Nanobody design against a recombinase family protein

The target is a recombinase family protein from Gammaproteobacteria: MSAQIGYIRVSSVLQNTERQLLNVELDKIFEDKCSGKDTERPALKQLLEYAREGDVVHCHDISRMARNTEDLLRLVKDFNADGITLKFHKENFIFDGTNNPMQQLMLTMLGGIYQFERTMNWFN

The starting nanobody, numbered sequentially along its chain: QVQLVESGGGLVQAGGSLRLSCAASGSSTILYYMGWYRQAPGKQREVVATSNRDGRTFYADSVKGRFTISRDNDKNTVDLQMNNLKPEDTADYYCRAIERISEYEREVYWGQGTQVTVSS

Co-folded model of the target and the binder:
């Protein structure tokens, strides 16, 4: 039995309605608010504790979940290690932990981007 | 456990009107969001209209000006008044409710659906 789980991150509760993932049939939603502690993602942490093998986690776009490239790579690794599929609808990226050539290419590209970012920070 | 029961579907001629109603049971609190979705044959389920507990509404572009959503928080019901119906409005209509479990967690509930058929 596979749960369809939504992760939503909003900057304001008043006008940031459910426009994210509107047409996705979700079973449960975990929602973080943008706050002065942008590094805090308590709803994402609860989502990670809730999700089980075979579940699918939906997010509108990468920037709603991942803080940077390193964080994205870590999240994908963590979700896929537990048999959880991660889908970003805007980018149309799906990470299900299989040996899919497109997924492997995307992970390799992200890893290269991360390594380049580290190199540039070193020189700056 | 929240349960949702839709009513009011049926067959109507184009240009006609229909009112859908959804009653929620099993919650002692006012539900965070209630709304209507629809699914036509061979298509994905799509949002039609939603209302939060404060009365703010959202409408899909395809129904703006024709459909009106209303809530009764005391009865935990949500109604969809559908006017000037068109054949493309033919679909199964589903009530959806979102219960706020905590600051971070929302539970999503779906009704079984009610069929609306708009004949040309």

All structures and effects on binding are computed, reflecting a model's judgment of the interface rather than any measurement.

Round 1 makes S102→Q/Y104→V/V108→R in the binder's CDR3. S102 grazes target Q46, Y104 rests against target P42, A43 and Q46, and V108 lies along target L26 to I29. Y104 and V108 also form backbone hydrogen bonds with target E31 and D27, respectively. Predicted affinity decreases sharply, and the starting nanobody remains the working design. The model finds no reliable pose. Lost nonpolar packing is a plausible cause, but no single change can be blamed.

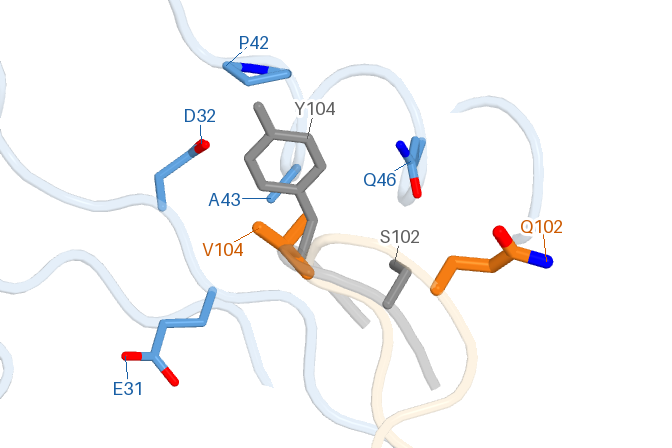
Y104→V and S102→Q laid onto the earlier pose, with old side chains gray, new ones orange, and target residues including P42, A43 and Q46 blue. These views use one predicted model apiece and draw its polar contacts as dashes; a bond that most other predictions lack is treated as absent in the text.

Round 2 tries R100→N/R106→I, also in CDR3. R100 has no lasting contact, while R106 pairs its backbone with target I29, lies against I29 and E31, and forms a salt bridge with E31. The variant is far less likely to bind, by the model, and is dropped. It cannot be placed with confidence, and the earlier contacts make position 106 the likelier cause.

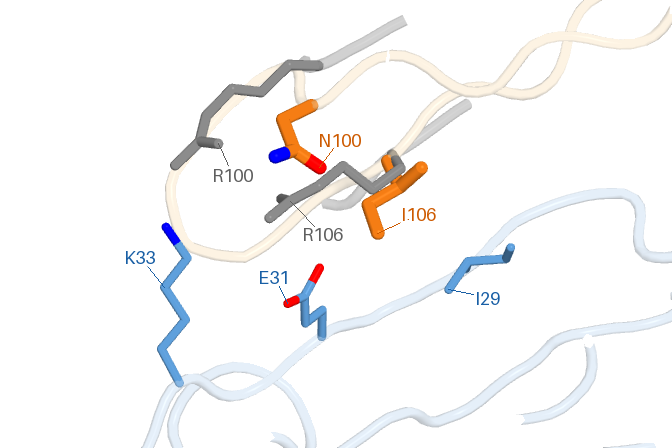
R106→I and R100→N, with target I29, E31 and K33.

Round 3 makes R106→V alone, replacing the arginine that meets target I29 and E31. This is expected to hurt and is not kept. The pose is again uncertain. A short, branched, nonpolar side chain probably cannot both cover I29 and offer E31 a polar partner.

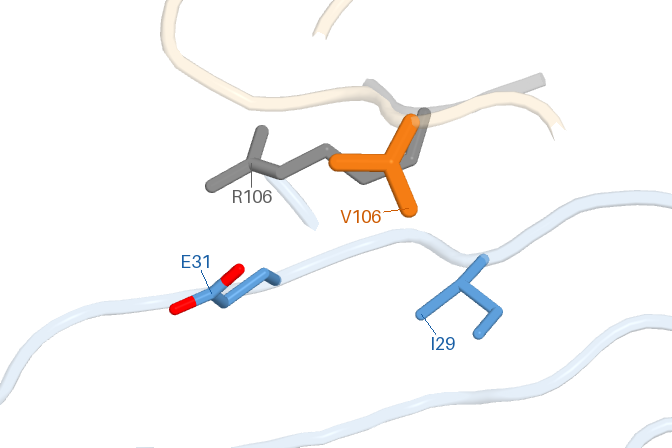
R106→V, with target I29 and E31.

In round 4, Y104→K replaces the ring lying on the target's helical residues P42, A43 and Q46. The change is predicted to diminish binding greatly, so tyrosine stays. No dependable pose emerges, which suggests that this design relies on packing that a flexible, charged lysine does not supply.

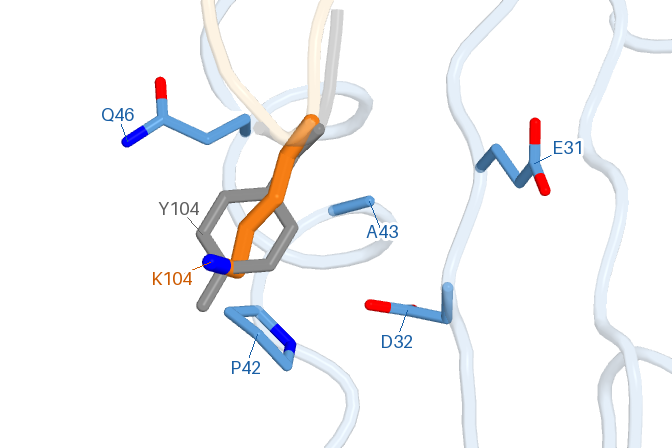
Y104→K, with target E31, P42, A43 and Q46.

Round 5 makes E107→D, shortening a CDR3 acid that forms a salt bridge with target K28. Predicted affinity increases, and this becomes the working design. D107 makes the same bridge, so the contacts alone do not explain the gain. The shorter side chain may give up less freedom in holding the lysine.

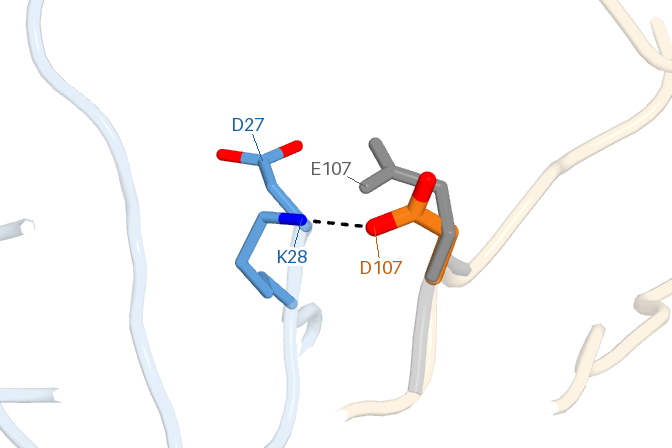
E107→D, with target D27 and K28.

Round 6 combines Y33→R/F58→Y/E103→R. Y33 in CDR1 leans on target E18, F58 in CDR2 touches target L22, and E103 in CDR3 brushes target E31. Predicted binding is about the same, and the changes are set aside. The nanobody sits differently, however. R33 forms hydrogen bonds to the backbone of target L48 and A51 and a salt bridge with D82, Y58 meets target R52 and E53, and R103 pairs with target E40. The added positive charge may favor these other acidic partners.

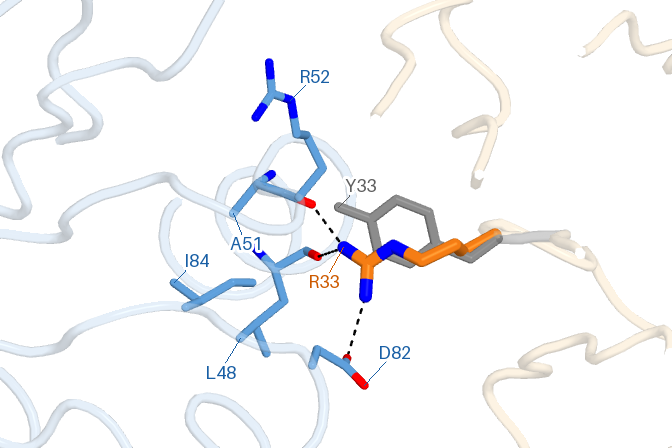
Y33→R with the old binder laid onto the new pose, near target L48, A51 and D82.

Round 7 tries F58→Y/E105→Q. F58 touches target L22, while E105 in CDR3 lies against target K28 and F30 and forms a salt bridge with K28. The pair is predicted to improve binding, and both are carried forward. Y58 reaches target R19 as well as L22. Q105 keeps its packing and trades the bridge for hydrogen bonds to target K28 and Q46, linking strand and helix. Either extension could account for the gain.

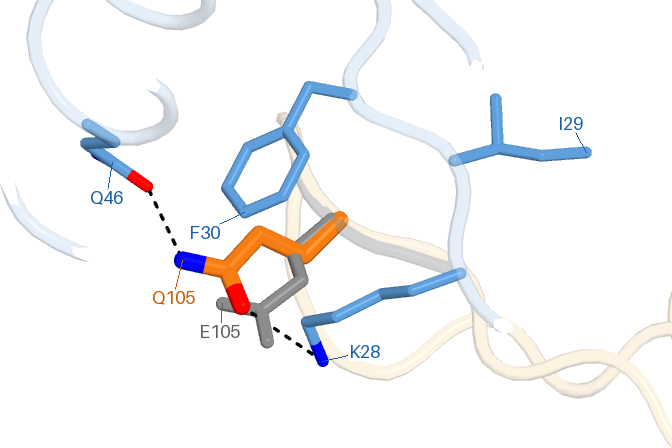
E105→Q, with target K28, F30 and Q46.

Round 8 makes Y104→R/D107→N, replacing the ring on target P42, A43 and Q46 and the acid paired with target K28. This is expected to hurt badly, and the working design stands. The model settles on no trustworthy pose. Altering the helix contact while removing a salt bridge may be too much at once, though their shares cannot be separated here.

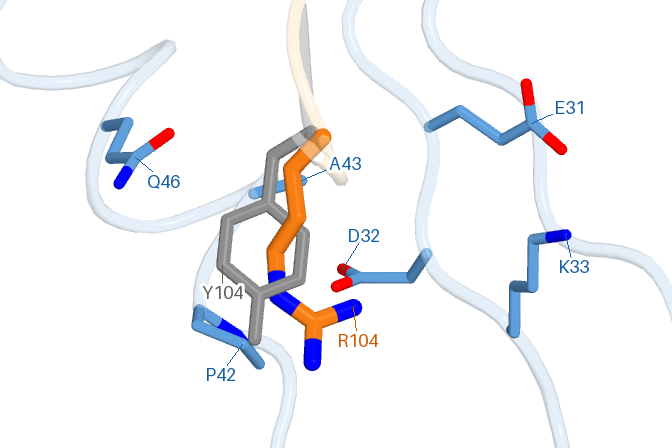
Y104→R, with target E31, P42, A43 and Q46.

In round 9, Y33→E replaces the CDR1 tyrosine resting on target E18. By the model, the variant is more likely to bind, and it becomes the working design. E33 has no persistent contact, and binder R106 loses its packing against target E31 while keeping the salt bridge. These contacts do not explain the gain, although a looser attraction to target R19 is possible.

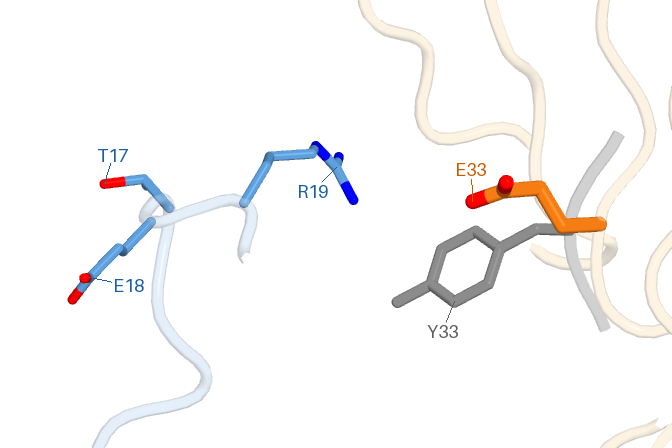
Y33→E, with target T17, E18 and R19.

Round 10 makes R56→T in CDR2. R56 bonds to the backbone of target L14 in the starting design but has no regular partner by now. Predicted affinity is essentially unchanged, and arginine stays. T56 finds no partner either, so the position probably contributes little.

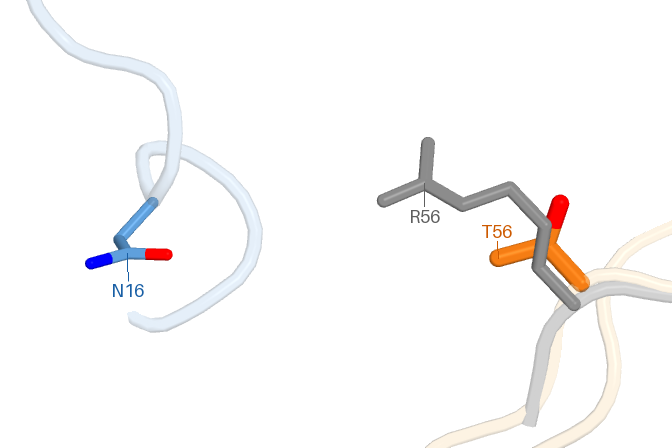
R56→T, with target N16.

Round 11 combines T50→L/Y58→H/R106→Y. T50 in CDR2 has no stable contact, Y58 touches target R19 and L22, and R106 holds the backbone of target I29 and the charge of E31. Together the changes are predicted to boost binding, and all enter the working design. Y106 keeps the backbone bond, lies against target I29 and E31, and forms a hydrogen bond to E31. L50 skims target R19, while H58 touches only L22. Target R19 now forms a salt bridge with binder E33, though it also sits near the like charge of binder R96. Tyrosine's broad ring and polar tip may suit the strand, but the credit cannot be divided.

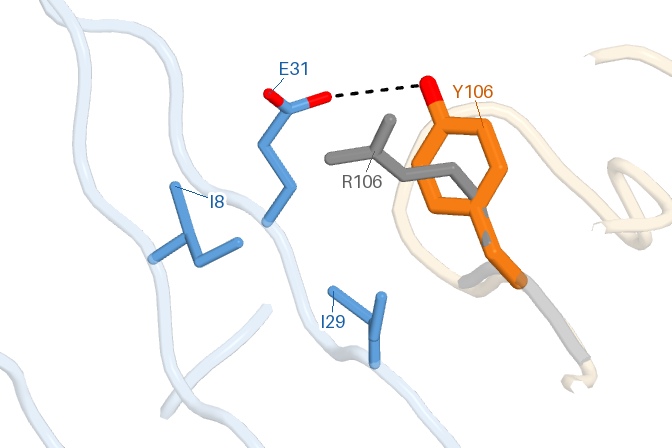
R106→Y, with target I8, I29 and E31.

Round 12 tries Y104→F/Y106→D, replacing the tyrosine on target P42, A43 and Q46 and the one on target I29 and E31. The pair is predicted to impair binding severely and is discarded. F104 preserves the old contacts. D106 keeps its backbone bond but loses the packing and puts a negative charge beside target E31, which gains a salt bridge with binder R100. The aspartate is the likelier cause, though it is not tested alone.

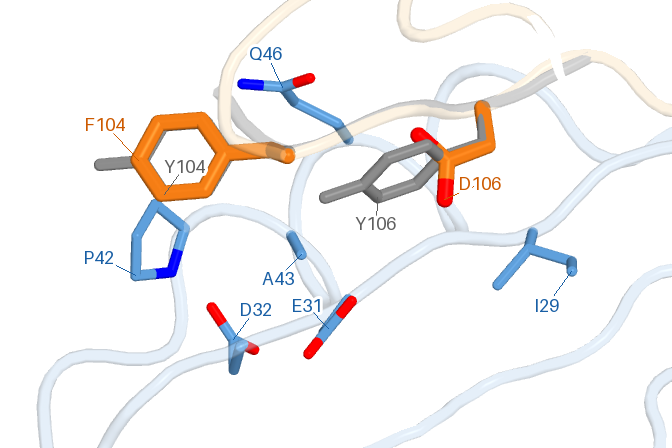
Y104→F and Y106→D, with target I29, E31, P42, A43 and Q46.

Round 13 makes L50→F, enlarging a side chain that only skims target R19. This is expected neither to help nor to hurt, and leucine is retained. F50 reaches target L22 as binder H58 loses it, so one contact seems simply to replace another.

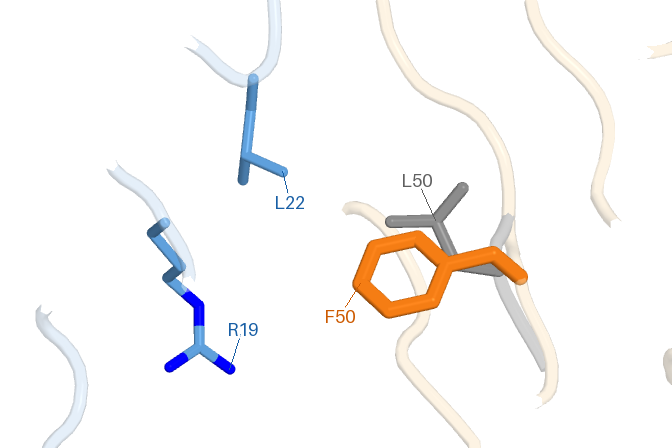
L50→F, with target R19 and L22.

In round 14, Y104→L puts an aliphatic side chain where the ring meets target P42, A43 and Q46. Predicted affinity holds about level, and the working design is unchanged. L104 loses Q46 but keeps P42, A43 and the backbone bond to target E31, which appears to be enough here.

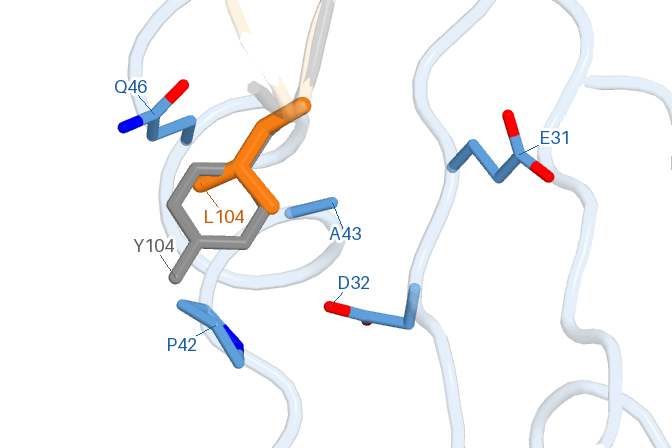
Y104→L, with target E31, P42, A43 and Q46.

Round 15 makes Y104→R alone, at the same contact with target P42, A43 and Q46. The variant is about as likely to bind, by the model, and is not adopted. R104 keeps the backbone bond and lies against P42 and A43, while binder H58 loses target L22. Given rounds 4 and 8, the improved surrounding interface may make this position more tolerant, and round 8's decline may owe much to D107→N.

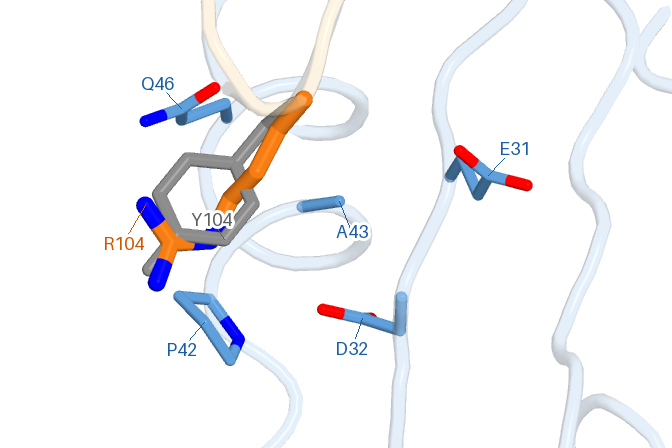
Y104→R, with target E31, D32, P42, A43 and Q46.

The best design overall comes from round 11. It carries Y33→E/T50→L/F58→H/E105→Q/R106→Y/E107→D, has a confidently modelled interface, and is predicted to be far more likely to bind than the start.

Its sequence is: QVQLVESGGGLVQAGGSLRLSCAASGSSTILYEMGWYRQAPGKQREVVALSNRDGRTHYADSVKGRFTISRDNDKNTVDLQMNNLKPEDTADYYCRAIERISEYQYDVYWGQGTQVTVSS

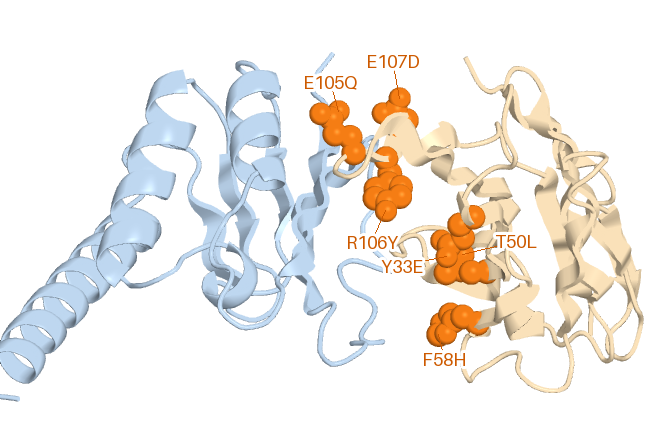
The whole final complex, with the target pale blue, the binder pale orange, and side chains that differ from the start as orange spheres.

The predictions favor a CDR3 that pairs its backbone with target D27, I29 and E31 through binder positions 108, 106 and 104. Position 104 suits a side chain that covers target P42 and A43, with tyrosine the safest and leucine or arginine tolerated in the best design. Position 106 suits a large residue with a polar tip for target E31, such as tyrosine or arginine. Target K28 is best served by aspartate at 107, with glutamine at 105 also reaching target Q46, while valine at 108 supplies nonpolar packing. Outside CDR3, the predictions favor an acid at 33 near target R19, and the binder's untested framework residues Y37, Q44, R45, V47 and W110 hold the target loop from L22 to L26.

The model disfavors short branched or acidic residues at 106 and, at least in the starting design, lysine at 104. Removing the charge at 107, or placing valine at 104 or arginine at 108, also looks risky, though each appears only alongside other changes.